# Sequence changes in a minibinder against a DUF2808 protein

The target was a DUF2808 domain-containing protein from Gloeobacterales, possibly a single domain of it.

Target sequence: MLKRWLGGIAVVGLLLVGSGHSATAQSGFCLFGCAKEPEYILNYKIENREHDYTSDRYYLWMRPENVAVKQIQILTDPAFDGRFDLKAIDVASRTSGATYAVESTEWDNDQRTVTIVLAKPIPAQEEIQLVFSQVLNPSTDGIYKLVARVLGTEANPIYRYVGTWSISIE

Starting binder: QRRQSPERYERNKERYARRMVRIVESVYGEDYSDEEKEIIYNYAKEFFDEMDIPDPNYQPTSDFFKYLKRKLQQ

The two are predicted to dock like this:
């Protein structure tokens, strides 16, 4: 313990493993080198993005999965006081442009989740595009996190984290 | 054919860069100093210039974070 500590105290990089003023971290600047566990950051496009806008459209992209996907779940930021129109959700492959029929959608108010059940599974290795139309944006400008999880076709499936969209509303 | 005036292009780039500073702060839970914000802002402007389609509504957040990590590790 102390030998590792002493090395860290005297020569930060040597003790550690890792710390020691990496290219990103100094006393006041902590980027990518902090102890915070990184989110999987996802790309998106929003047509309008103004707060209070009533008919926005979000293009949300999800990295490919190594199993076929049969359900998609979006966990919404508690601060997101907007609304998704459950009848205005489209699912497609961003790569091929193929569309995937939505069997059902559901909002769970306690969990703050949108659950999308697909009529047929999306094949593995497809970059998934979700299009949410007629979105009511939040009432306040800010950054809102939407968390993507999927349910695969494996034998004992659980919802698996895919990534996070950091939605900028202005 | 779409054309973006130099003035509109510059406004869009500046809006994009300000937005990316806020997103980076949100992801890392940090309140960066003015100097740190300027670093992120300038890299975001460079990244905007490198996009094939500089659309201010497009948020290639994952790609920007990869870009930023690469630049800060040089």

Every structure and outcome described here was computed, and none was measured.

## T61V

In the binder's third helix, Thr61 lay against target Ile41 and hydrogen-bonded through its backbone to Asn43. The valine mutant came out behind the starting design, its parent sequence, in the prediction. Valine, similar in shape but lacking the hydroxyl, kept both interactions, so the contacts offered no clear explanation.

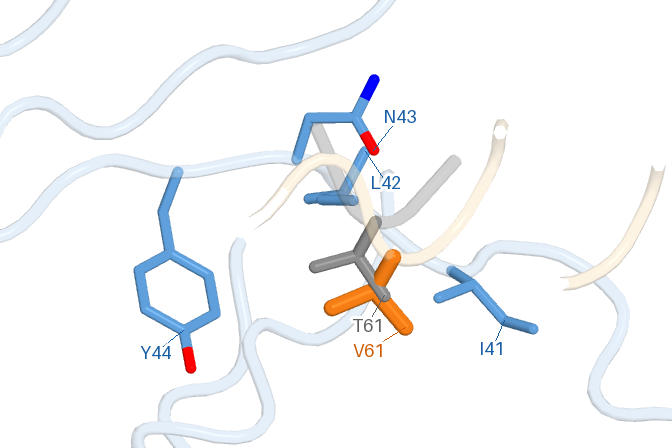
T61V beside target Ile41 and Asn43, with the old side chain gray, the new one orange and target residues blue. The close-ups each come from a single predicted structure, whose polar contacts are dashed; some don't hold up in repeat predictions, and the text doesn't count them.

## F65I

One turn along, binder Phe65 also rested on target Ile41. With isoleucine there, predicted binding was essentially unchanged, and the parent sequence was kept. The binder settled differently but still met Ile41, suggesting that this contact did not require a ring.

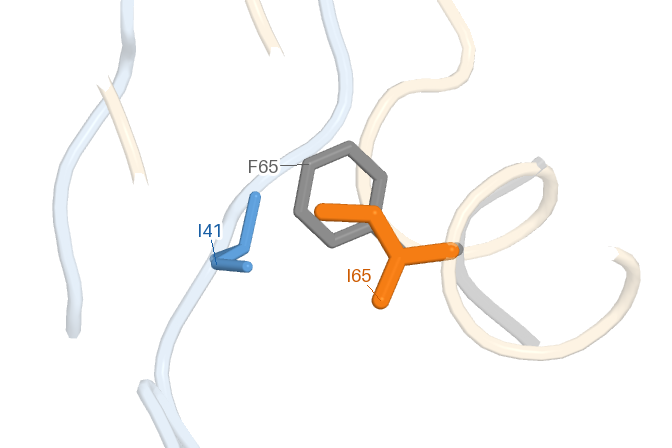
F65I near target Ile41, with the old binder superimposed on the new pose.

## N57W

Asn57, in a binder loop, nestled against target Lys45, Ile46 and Glu47 and hydrogen-bonded with Ile46, Glu47 and Arg49. The modelled interface deteriorated with tryptophan. The large ring only grazed the target and the hydrogen bonds vanished, probably because this niche suited a small polar side chain.

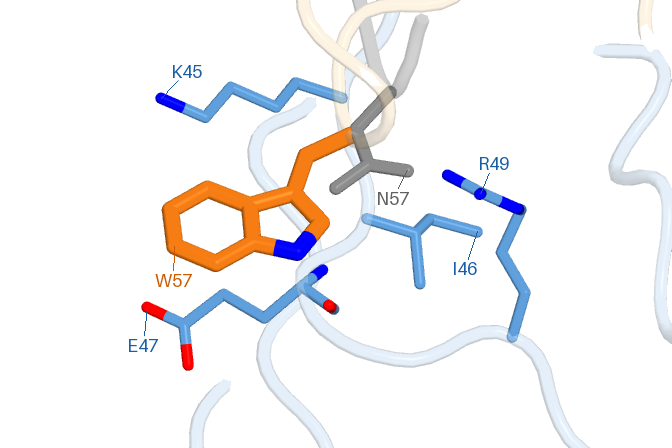
N57W with target Lys45, Ile46, Glu47 and Arg49.

## R19L

From the binder's first helix, Arg19 formed a salt bridge with target Glu170 and touched Ser168 and the like-charged Arg49. Leucine was computed to be unfavorable. It touched Glu170 but could not pair with its charge, and losing that bridge likely outweighed any relief from repulsion.

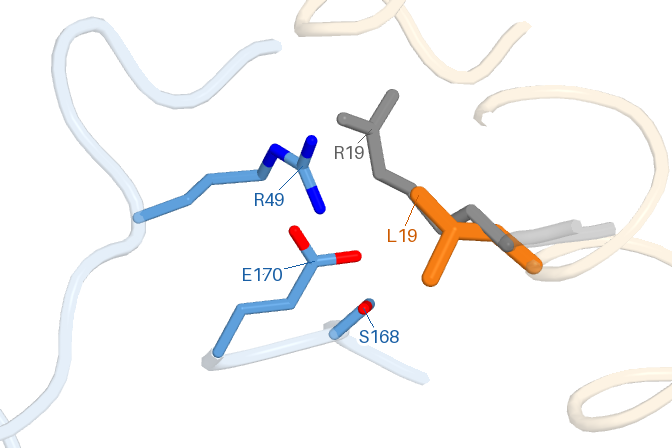
R19L with target Arg49, Ser168 and Glu170.

## R22W and Y58Q

Binder Arg22, in the first helix, touched target Ile143 and also bridged to Glu170, while Tyr58 in the loop leaned on target Trp61. Predicted binding was weaker for the double mutant. Trp22 covered target Asp141, Gly142 and Ile143, and Gln58 turned to Lys45. Losing the salt bridge, the aromatic contact or both could have been responsible.

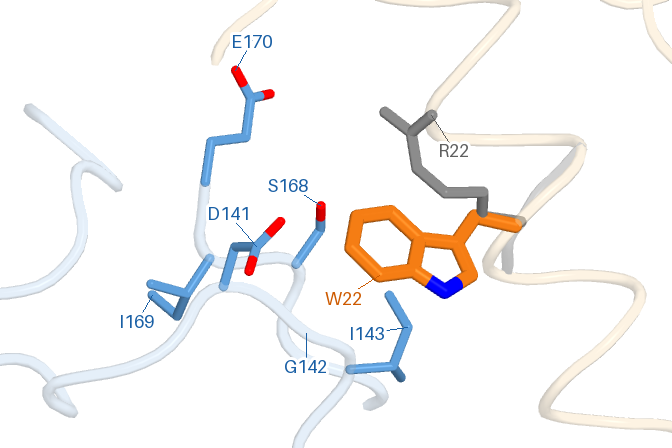
R22W with target Asp141, Gly142, Ile143 and Glu170.

## Y28E

Tyr28, late in the binder's first helix, sat against Leu31 and Phe32 of a target loop. The glutamate mutant came out ahead in the prediction and became the parent sequence. Glu28 only brushed that loop, but binder Ser62 gained hydrogen bonds to the backbone of target Pro38 and Ile41, and binder Lys66 reached Pro38. Removing the ring may have let the third helix seat better.

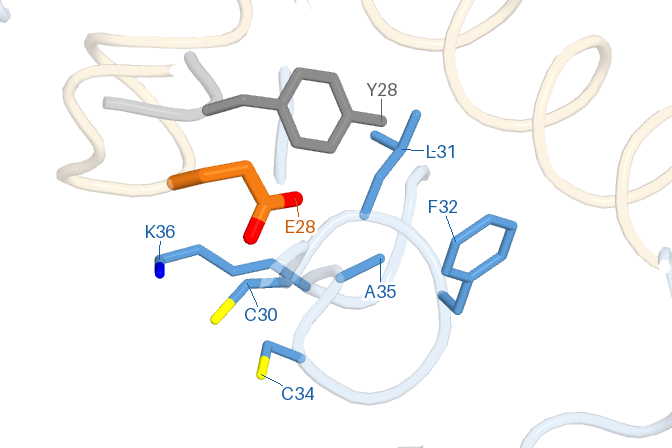
Y28E with target Leu31, Phe32, Cys34 and Ala35.

## V24L and E36M

Binder Val24, in the first helix, had no lasting target contact, and Glu36, in the second, skimmed target Phe29. Together the replacements left predicted binding about level, and neither was retained. Leu24 stayed clear of the target, while Met36 met target Leu31. Binder Arg15 gained a salt bridge to Glu170 and binder Ser62 lost a backbone hydrogen bond, so gains and losses may have cancelled.

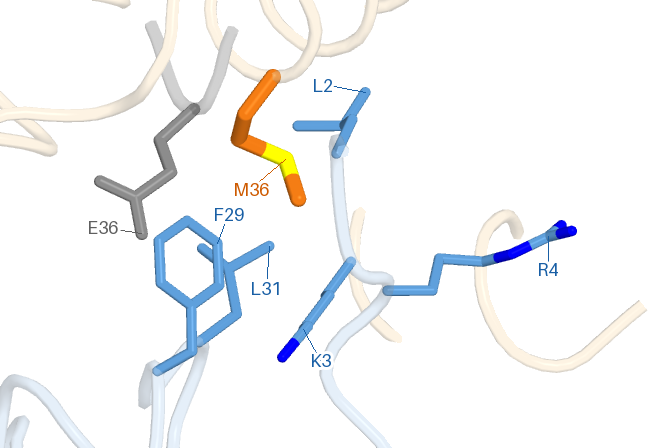
E36M near target Phe29 and Leu31.

## Q59M

Gln59, in the binder loop, lay along target Tyr44, their backbones joined by a hydrogen bond. The modelled interface improved with methionine, and this mutant became the parent sequence. Both interactions persisted, while binder Arg19 came to rest on target Glu170 and binder Ser62 on Ile41. A flexible nonpolar chain plausibly suited the tyrosine ring better than an amide did.

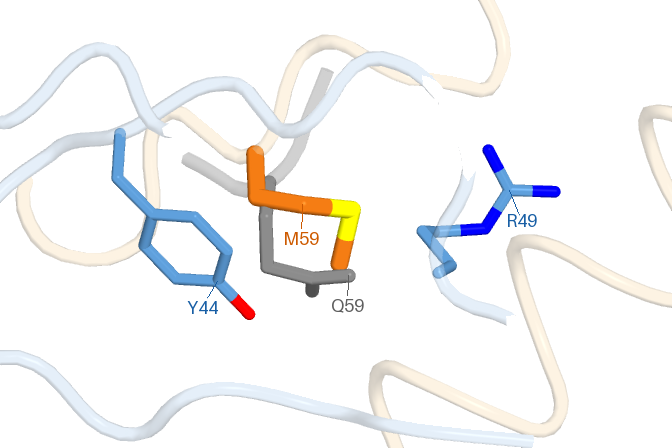
Q59M with target Tyr44 and Arg49.

## R19Y

Binder Arg19 still bridged to target Glu170 and touched Arg49 and Ser168. Tyrosine made predicted binding far weaker. The ring contacted Ser168 and Glu170, but the bridge was gone, the binder moved, and its Asn57 slipped off target Lys45 and Ile46. As with leucine, contact alone apparently could not substitute for positive charge.

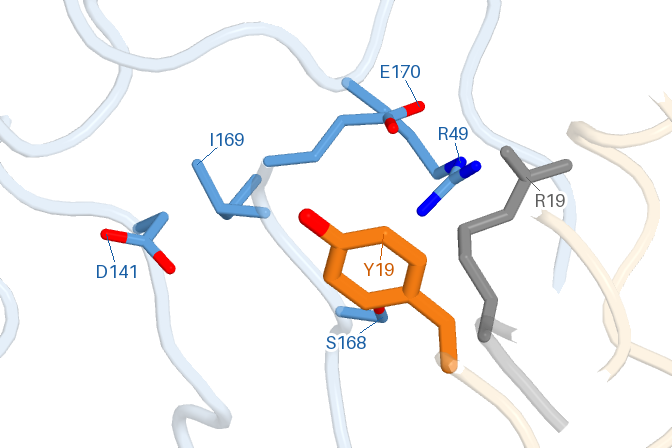
R19Y with target Arg49, Ser168 and Glu170.

## S26E and D55L

In the binder's first helix, Ser26 touched target Ile143 and hydrogen-bonded through its backbone to Lys145; in the loop, Asp55 formed a salt bridge with target Lys45. This mutant fell far behind in the prediction. Glu26 kept only the Ile143 contact, Leu55 found no stable partner, and the repositioned binder lost the bridge from its Arg19 to Glu170. Either replacement might have triggered the disruption.

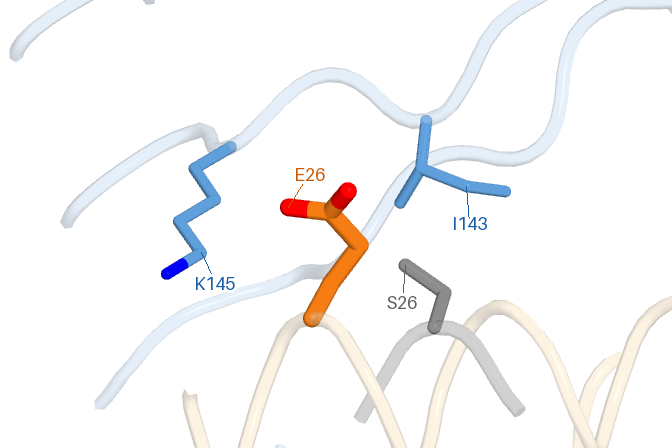
S26E with target Ile143 and Lys145.

## V27N

Val27, in the binder's first helix, pressed against target Ile41. Asparagine was computed to be unfavorable. It hydrogen-bonded to target Lys145 and Ser166 but left Ile41, and binder Ser26 lost its bond to Lys145. The new polar contacts seemingly did not repay the lost hydrophobic one.

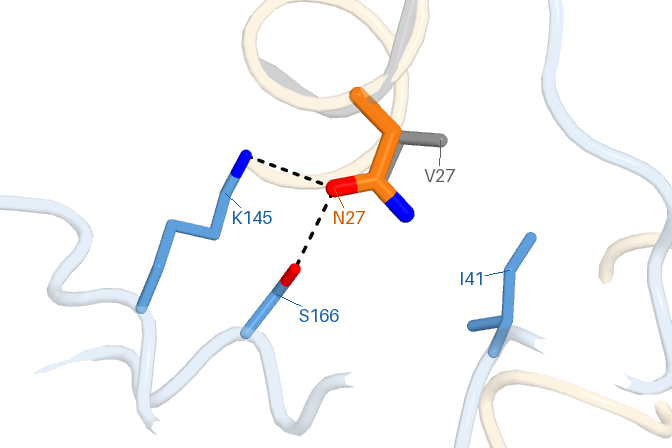
V27N with target Ile41, Lys145 and Ser166, the old binder overlaid on the new pose.

## E36K and T61V

Binder Glu36 now had no consistent target contact, while Thr61 still engaged target Ile41 and Asn43. Predicted binding was stronger with the pair, and both replacements entered the parent sequence. Lys36 lay against target Leu31, presumably through its hydrocarbon stem, Val61 kept threonine's contacts, and binder Leu68 reached target Phe32. T61V alone had come out behind in an earlier background, but E36K was never tested alone, so the gain could not be assigned to either.

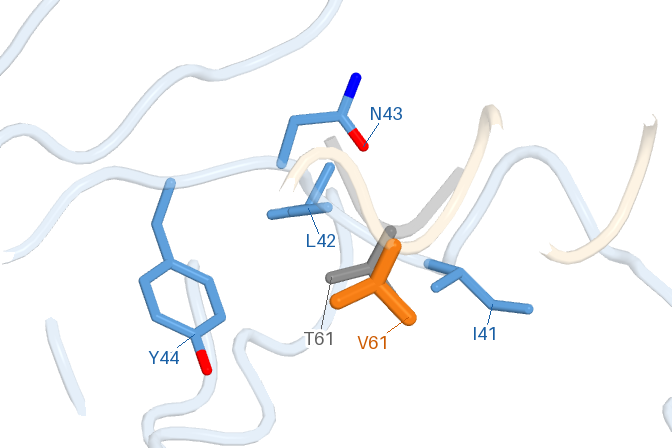
T61V with target Ile41, Leu42, Asn43 and Tyr44.

## Y32N

Tyr32, in the loop after the binder's first helix, lay across target Leu31 and Phe32 and hydrogen-bonded to the Leu31 backbone. The modelled interface deteriorated sharply with asparagine. Asn32 held no contact, the binder shifted, and its distant Asn57 and Pro60 lost contacts too. The tyrosine probably anchored this end, combining a broad nonpolar face with a hydrogen bond.

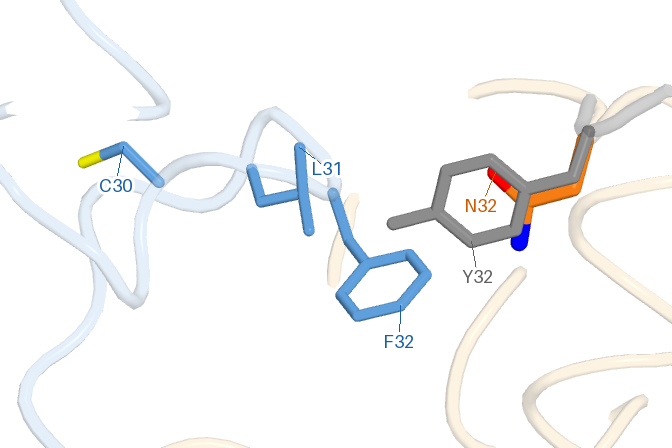
Y32N with target Cys30, Leu31 and Phe32.

## V24A

Binder Val24 made only glancing contact with target Phe32. The alanine mutant came out behind in the prediction. Ala24 skimmed target Leu31 instead, and binder Glu28 also reached Leu31, which did little to explain the decline. Since the larger leucine had been tolerated alongside E36M, bulk here may have supported the binder's own fold.

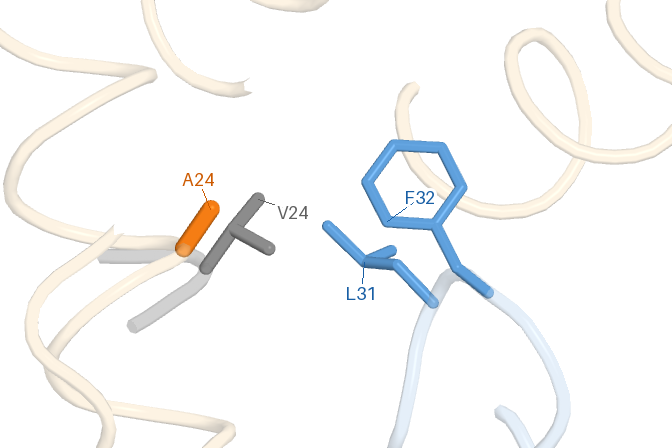
V24A near target Leu31 and Phe32.

## I23V

Ile23, in the binder's first helix, rested on target Ser168. Valine made no appreciable difference to predicted binding, and the parent sequence stood. The shorter side chain lightly touched Ser168 and its surroundings, and binder Leu68 lost target Phe32, suggesting that neither contact was decisive.

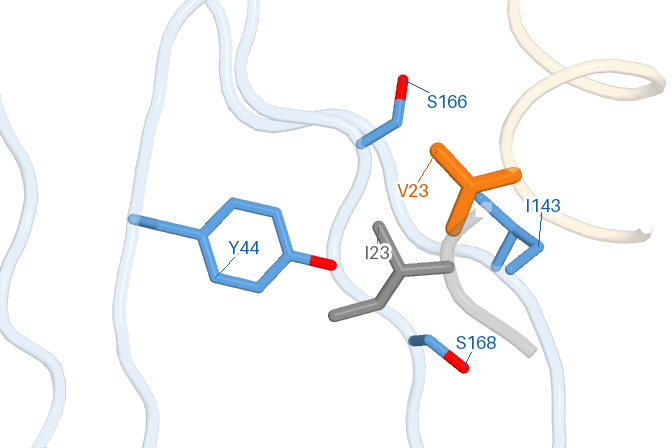
I23V with target Tyr44, Ile143, Ser166 and Ser168.

## P56D

Pro56, in the binder loop, just grazed target Arg49. Predicted binding was weaker with aspartate. Asp56 formed a salt bridge with Arg49, but binder Asn57 lost target Lys45, Pro60 lost Asn43, and Ser26 lost its hydrogen bond to Lys145. Proline's rigidity may have been worth more to the loop than the added charge pair.

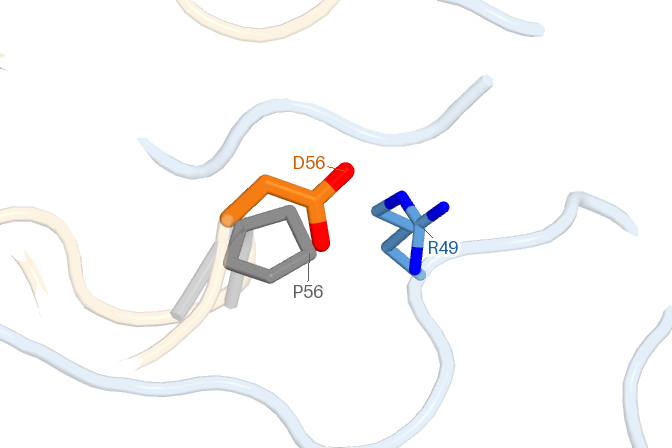
P56D beside target Arg49.

## The resulting design

The best design carried Y28E, E36K, Q59M and T61V. It came out far ahead of the starting binder in the prediction, with a confidently modelled interface.

Final binder: QRRQSPERYERNKERYARRMVRIVESVEGEDYSDEKKEIIYNYAKEFFDEMDIPDPNYMPVSDFFKYLKRKLQQ

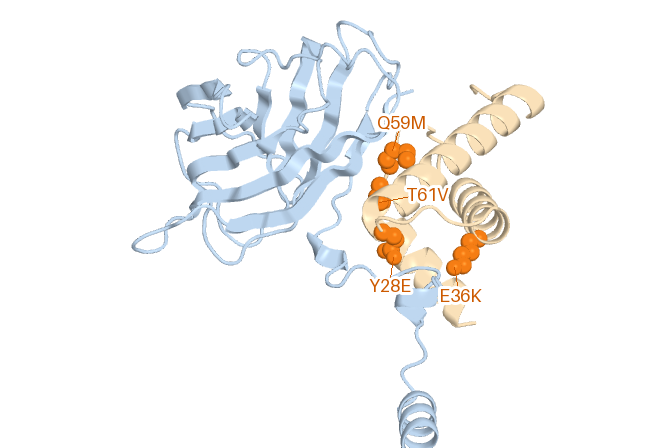
The whole complex, with the target pale blue, the binder pale orange and side chains that differ from the start as orange spheres.

## What the target wants from a binder

Near target Glu170, the predictions favored arginine at binder position 19, with Arg22 supplying a further salt bridge. Along the target stretch from Asn43 to Arg49, they favored a binder loop with rigid Pro56, small polar Asn57 and nonpolar Met59 against Tyr44. Binder Asp55 paired with target Lys45 and Tyr58 met Trp61, although neither was tested alone.

Around target Ile41, the favored designs offered mostly nonpolar side chains: Val27, Val61 and, at position 65, either phenylalanine or isoleucine. At target Leu31 and Phe32, the predictions favored binder Tyr32, with Lys36, Ile39, Ile40, Leu68 and Leu72 also in contact. Glutamate was preferred to tyrosine at binder position 28, and in the final model it hydrogen-bonded to the backbone of target Cys34 and Ala35.

The predictions argued against removing the charge at binder position 19, putting a bulky ring at 57, or shrinking 24 or 32. They also disfavored asparagine at 27 and aspartate at 56, where new polar interactions came at the expense of existing contacts.